User: The target is lysozyme from Burkholderiales: MGGGTLAHTGPCTPEELRTPVTTTQVNAQLATRVRRAEVAVRRHVSGRQLTQLQFDELVSYAYNTGNTGALAVFRSANQSDDAGVVSHMNQRVWIHPRDDNGRRLAPVRSNGLVNRRRLESAPFQPQQRAQ

The starting minibinder is: SKKQLAKDMRKISSLLPKTLRPVIPQAFKNAYKKVKKSKKSKKESVKIVVYEIQSNADDWLIPLFKAEAKKTKNKKELKEVVKNFASYFSN

Folding the sequences together gives this model.
Amino acid sequence: MGGGTLAHTGPCTPEELRTPVTTTQVNAQLATRVRRAEVAVRRHVSGRQLTQLQFDELVSYAYNTGNTGALAVFRSANQSDDAGVVSHMNQRVWIHPRDDNGRRLAPVRSNGLVNRRRLESAPFQPQQRAQ
Amino acid sequence: SKKQLAKDMRKISSLLPKTLRPVIPQAFKNAYKKVKKSKKSKKESVKIVVYEIQSNADDWLIPLFKAEAKKTKNKKELKEVVKNFASYFSN
């Protein structure tokens, strides 16, 4: 997954385009990635009903973390363990910045991710469920 | 062209999970503020922006931003790119 570019001298097959760098390629790749996240949510959270908001936020979370990275959240959601959903989502607020050589630096808590997880977990909070 | 890029980016925005619509613009706005306050070079300022957006940027947003940043000649032009990216996702 390097920072590839489409600046090339000859034709390029779809398999050779590992990182989308044009808006056309991003558009095509993005639709596929969102659809895959939607499929993953439906597949892994089949044991309970989700509101539209809950579904949308699970998709947003899975899109960001990857489907494998979202498995703990999916398991909690599937068991109707909404507190577990909130807890697992809010643990994923760390980024691993890289130095100029591409090596991972110490993790840093991202205020952007904290805000995103707050939005993504809101439909699973007790006050959103109206007791 | 700037018009075509804006059109393409708004189309991309419409395909994203709805949660990203407020999150991505805020990340770029935060990056703009940090670049504006910084005395760092254009090159170092690109790193500041990447750092601010990476938590919400999958493998597609960072390369697109970097491609536009490469076209800039100085920090003033870079700040305009950052401002434009914030606007693409605001509506």

Reply: Every structure and outcome here is a computed prediction, not a laboratory measurement.

User: Give me a call on aspartate in place of the binder's Leu64: keep, cut, or indifferent?

Reply: Cut; predicted binding worsens sharply. Leu64, in helix 4, rests against the target's Val21 and Val26. The variant cannot be placed reliably, plausibly because a charge suits this nonpolar patch poorly.

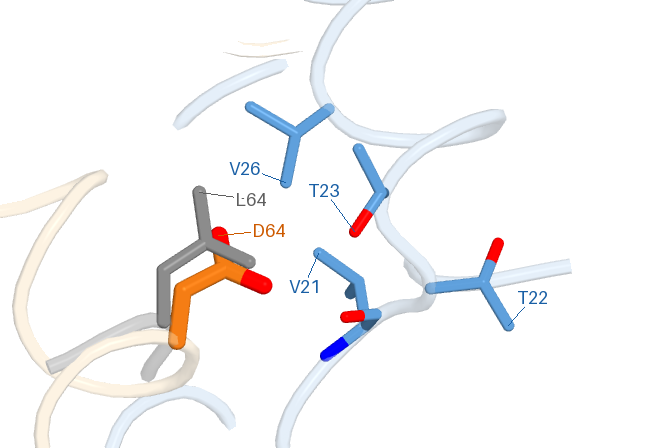
Aspartate (orange) in place of Leu64 (gray), with target residues Val21, Thr22, Thr23 and Val26 (blue). Throughout, dashed lines are the polar contacts of just the one model drawn; the text goes by what most predictions agree on, which may be fewer bonds.

User: True or false: with isoleucine in place of Leu20, predicted binding falls below the baseline, the best design so far.

Reply: True, it is predicted to bind less well. Leu20, in helix 2, lies against the target's Tyr63 and Arg116. No dependable arrangement emerges with isoleucine, whose branch near the backbone may fit awkwardly.

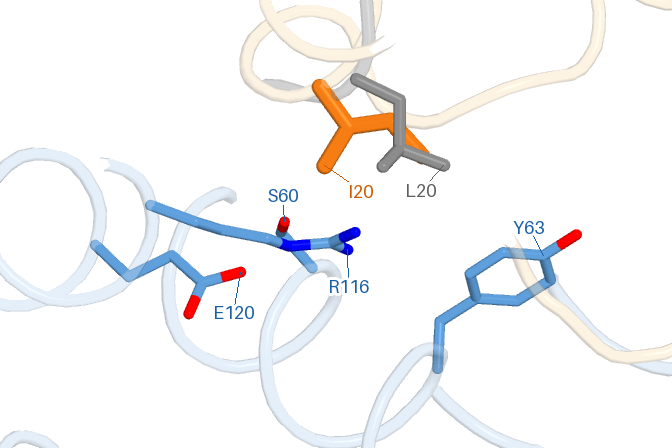
Isoleucine in place of Leu20, with target Tyr63 and Arg116.

User: Where does glutamine in place of Val23 land relative to the baseline?

Reply: Below it, as modelled. Val23, in helix 2, leans on the target's Arg116. A longer, polar side chain may disturb that fit, though the variant's placement is uncertain.

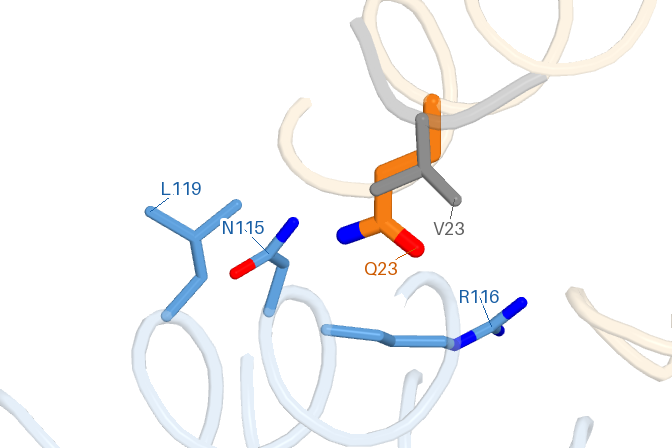
Glutamine in place of Val23, with target Arg116 and Leu119.

User: Is tryptophan in place of Leu15 expected to enhance or reduce affinity?

Reply: It is expected to reduce it. This helix 1 position trades the target's Asn27 for Ala31. Despite gains elsewhere, binder Tyr51 loses target Ile95 and binder Asp58 loses target Tyr63, suggesting that the bulky ring shifts the binder.

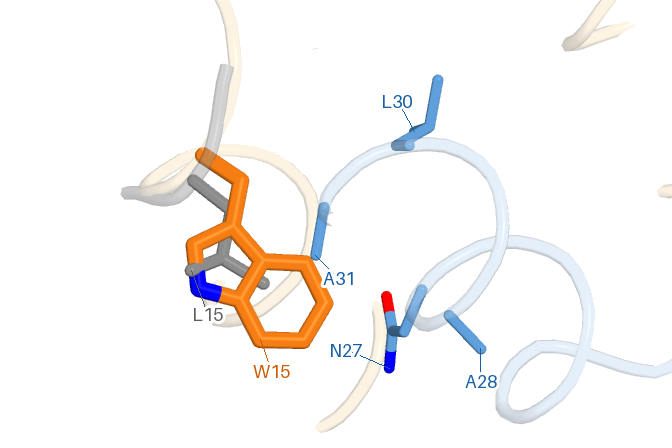
Tryptophan in place of Leu15, with target Asn27 and Ala31.

User: Can I order phenylalanine in place of Leu16 with leucine in place of Ser55 without losing binding?

Reply: No, predicted binding drops. Leu16, in a loop, meets target Leu30, while Ser55, in helix 3, hydrogen-bonds to target Ser110 and touches Leu113. The variant has no trustworthy placement, and neither substitution can be blamed alone.

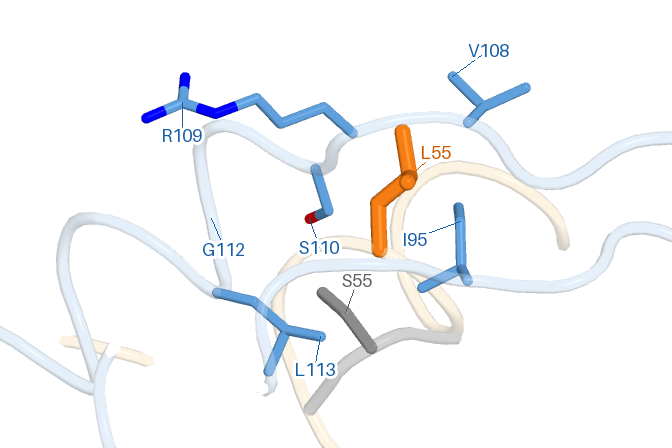
Leucine in place of Ser55, overlaid on the baseline's pose, with target Ser110 and Leu113.

User: Give me a call on glutamate in place of Leu20 with glutamine in place of Ala57.

Reply: Keep; predicted binding improves greatly, making this the baseline. Where leucine offered only packing, Glu20 forms a salt bridge with target Arg116. In a loop, Gln57 reaches target Leu113, whereas alanine had no stable partner. Target Tyr63 gains binder Leu16 and loses Asp58, and binder Tyr51 loses its packing against target Ile95. Either substitution, or both, could drive the gain.

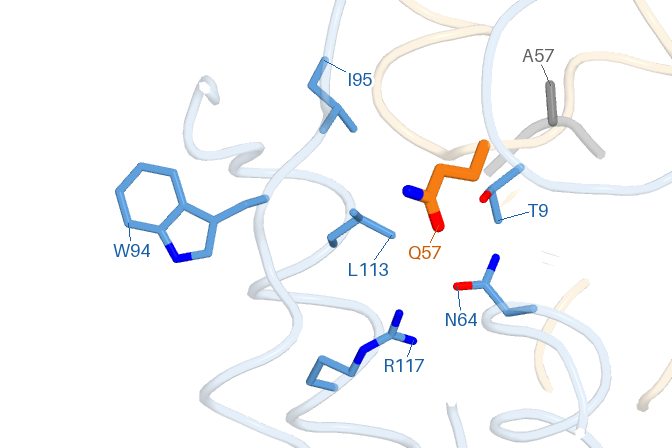
Glutamine in place of Ala57, with target Asn64, Leu113 and Arg117.

User: True or false: with glutamate in place of Asp59, predicted binding falls below the baseline.

Reply: False; it is predicted to bind about as well. Asp59, in helix 4, now only grazes target Pro11 and Cys12, and glutamate finds no lasting partner. The baseline stays.

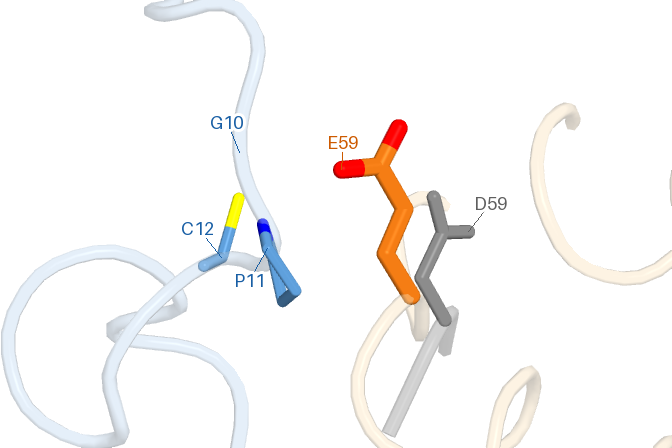
Glutamate in place of Asp59, with target Pro11 and Cys12.

User: Where does methionine in place of Ala27 land?

Reply: Above the baseline in the predictions, so it is carried forward. Neither residue at this helix 2 position consistently touches the target, so contacts do not explain the gain.

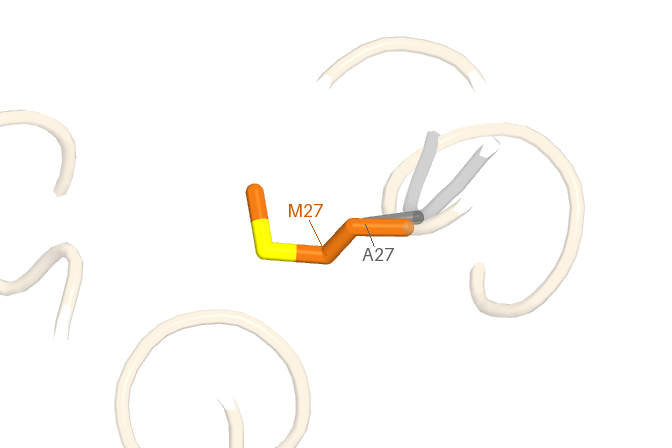
Methionine in place of Ala27, with no target residue close enough to show.

User: Is leucine in place of Pro22 expected to enhance or reduce affinity?

Reply: It is expected to enhance it, and it joins the baseline. Pro22 brushes target Leu119, while leucine has no regular contact. Binder Glu20 gains a hydrogen bond to target Tyr63, and binder Leu16 loses target Leu30. Removing proline's backbone constraint may let helix 2 settle differently.

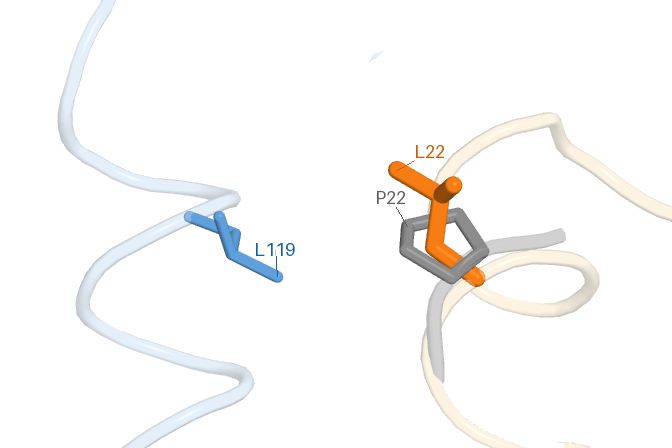
Leucine in place of Pro22, with target Leu119.

User: Can I order aspartate in place of Pro17 without losing binding?

Reply: No, binding is predicted to drop. This loop proline nestles against the target's Val34, Ser60 and Tyr63. Aspartate hydrogen-bonds to Ser60 but gives up the other two and sits near target Glu57, which probably repels it.

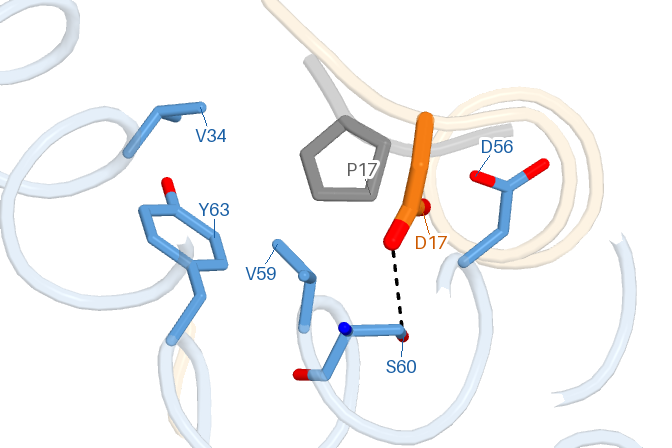
Aspartate in place of Pro17, with target Val34, Ser60 and Tyr63.

User: Serine in place of Val23: keep, cut, or indifferent?

Reply: Cut; modelled binding worsens. Serine scarcely reaches target Arg116, and binder Glu20 loses its hydrogen bond to target Tyr63. Together with the glutamine variant, this suggests that valine's compact, nonpolar packing matters.

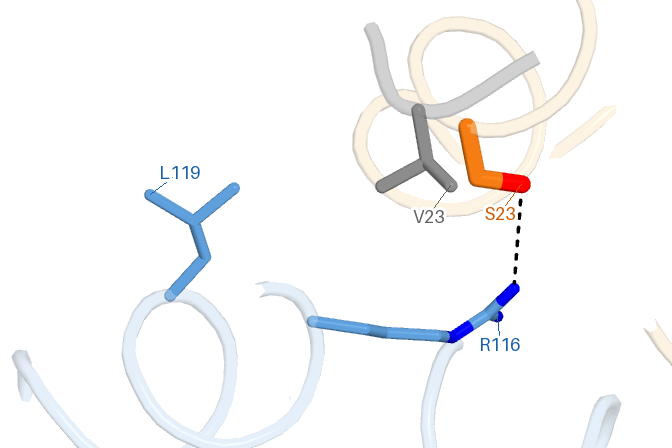
Serine in place of Val23, with target Arg116 and Leu119.

User: True or false: with tyrosine in place of Glu20 and histidine in place of Gln26, predicted binding falls below the baseline.

Reply: True, it is predicted to bind far less well. Tyr20 contacts the target's Ser60, Tyr63 and Arg116 and hydrogen-bonds to its Asn64 backbone, but the salt bridge disappears. Binder position 26, also in helix 2, has no steady partner either way. The lost charge is the likelier cause, though this pair does not isolate it.

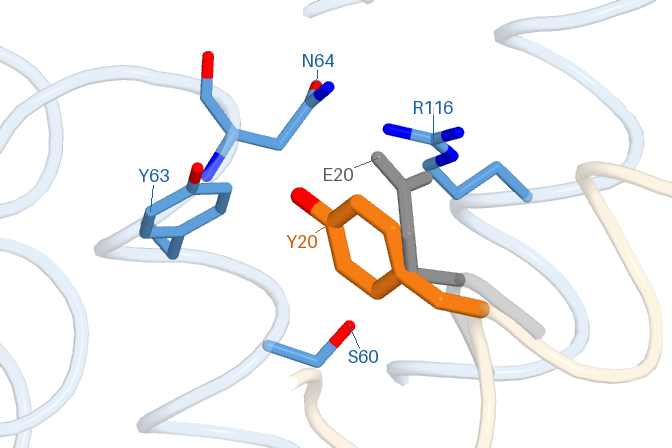
Tyrosine in place of Glu20, with target Ser60, Tyr63, Asn64 and Arg116.

User: Where does arginine in place of Tyr51 land?

Reply: On par in the predictions, so it is not adopted. Tyr51, in helix 3, only skims target Ile95, Pro97 and Val108, so little seems lost when arginine fails to engage them.

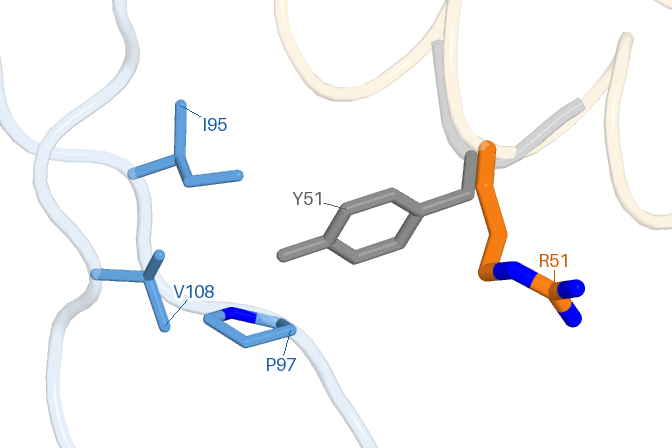
Arginine in place of Tyr51, with target Ile95, Pro97 and Val108.

User: Is tyrosine in place of Asp58 expected to enhance or reduce affinity?

Reply: It is expected to reduce it greatly. This loop aspartate lightly touches target Arg116. Tyrosine hydrogen-bonds to that arginine, and other contacts appear, but binder Glu20 loses its hydrogen bond to target Tyr63. Removing a negative charge near the arginine may outweigh the additions.

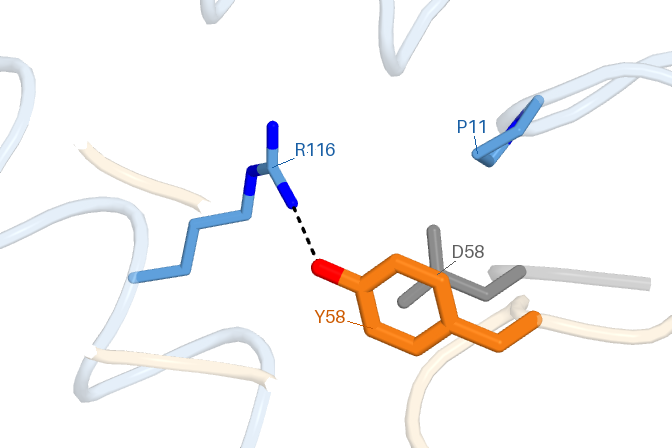
Tyrosine in place of Asp58, with target Pro11 and Arg116.

User: Can I order serine in place of Leu15 with isoleucine in place of Leu16 without losing binding?

Reply: Yes, predicted binding holds steady, though the baseline retains both leucines. Ser15 replaces packing against target Asn27 and Ala31 with a hydrogen bond to Asn27. Ile16 meets target Leu30 instead of Tyr63, which also loses its hydrogen bond with binder Trp60. These trades may cancel out.

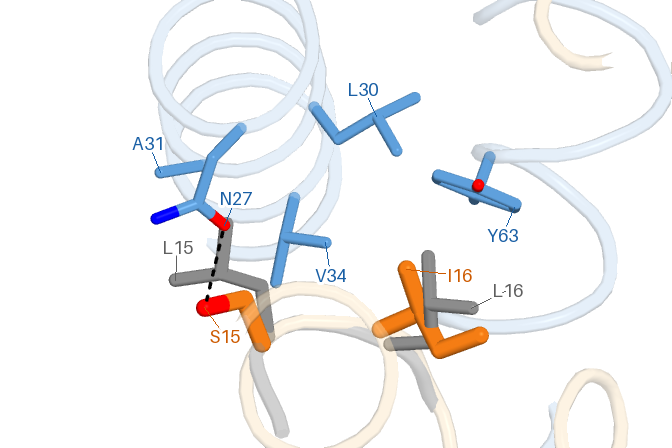
Serine and isoleucine in place of Leu15 and Leu16, with target Asn27, Leu30 and Tyr63.

User: Give me a call on methionine in place of Glu20.

Reply: Cut; predicted binding worsens sharply. Methionine still touches target Tyr63 but forms neither the hydrogen bond to it nor the salt bridge with target Arg116. Binder Leu16, Pro17 and Trp60 also lose interactions with that tyrosine. This single substitution suggests that the carboxylate anchors the region.

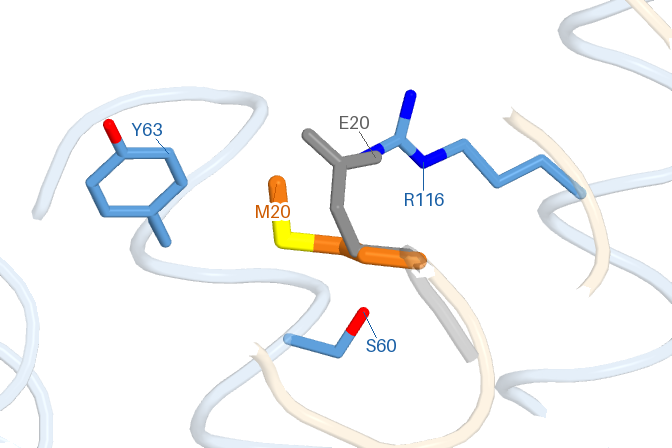
Methionine in place of Glu20, with target Ser60, Tyr63 and Arg116.

User: True or false: with glutamine in place of Asn56, predicted binding falls below the baseline.

Reply: False; computed binding is about level, and the baseline stays. Asn56, in helix 3, grazes target Asn64, Gly112 and Leu113. Glutamine adds a backbone hydrogen bond to Asn64 and rests on Gly112, without evident benefit.

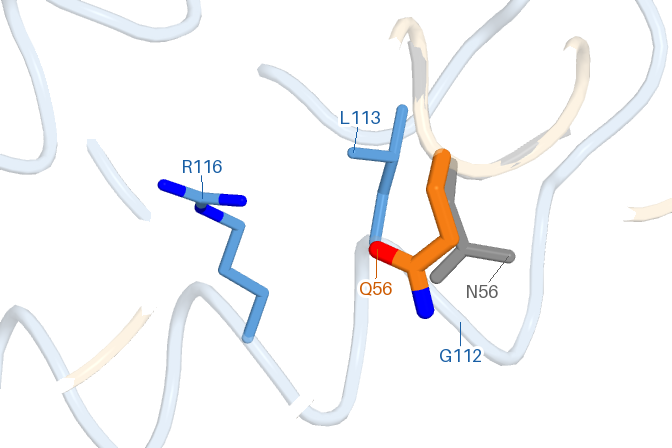
Glutamine in place of Asn56, with target Gly112, Leu113 and Arg116.

User: Which design is best overall?

Reply: The one carrying Glu20, Leu22, Met27 and Gln57, with a confidently modelled interface and far better predicted binding than the start: SKKQLAKDMRKISSLLPKTERLVIPQMFKNAYKKVKKSKKSKKESVKIVVYEIQSNQDDWLIPLFKAEAKKTKNKKELKEVVKNFASYFSN

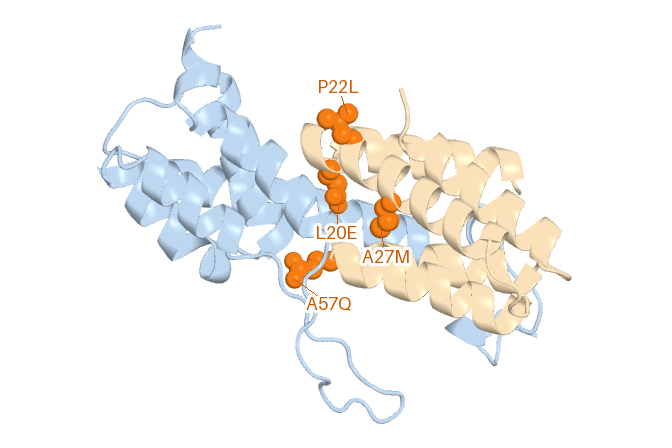
The final complex, with the target pale blue, the binder pale orange and the substituted side chains as orange spheres.

User: What does this target want from a binder?

Reply: The predictions favor glutamate at binder position 20, pairing with target Arg116 and hydrogen-bonding to Tyr63. Around it, they favor compact nonpolar residues, with Pro17 against target Val34, Ser60 and Tyr63, and Val23 against Arg116. Aspartate is much preferred to tyrosine at binder position 58, near that same arginine.

A second, nonpolar patch gathers binder Ile12, Trp60 and Leu64 around target Val26, though only Leu64 is varied here. Binder Gln57 adds contact with target Leu113, but its separate worth is unknown. Binder Leu22 and Met27 appear to help indirectly, while positions 51, 56 and 59 tolerate the substitutions tried.

On the binder, the predictions disfavor aspartate at 17 or 64, polar residues at 23, tryptophan at 15 and uncharged replacements for Glu20, even when these bring new contacts.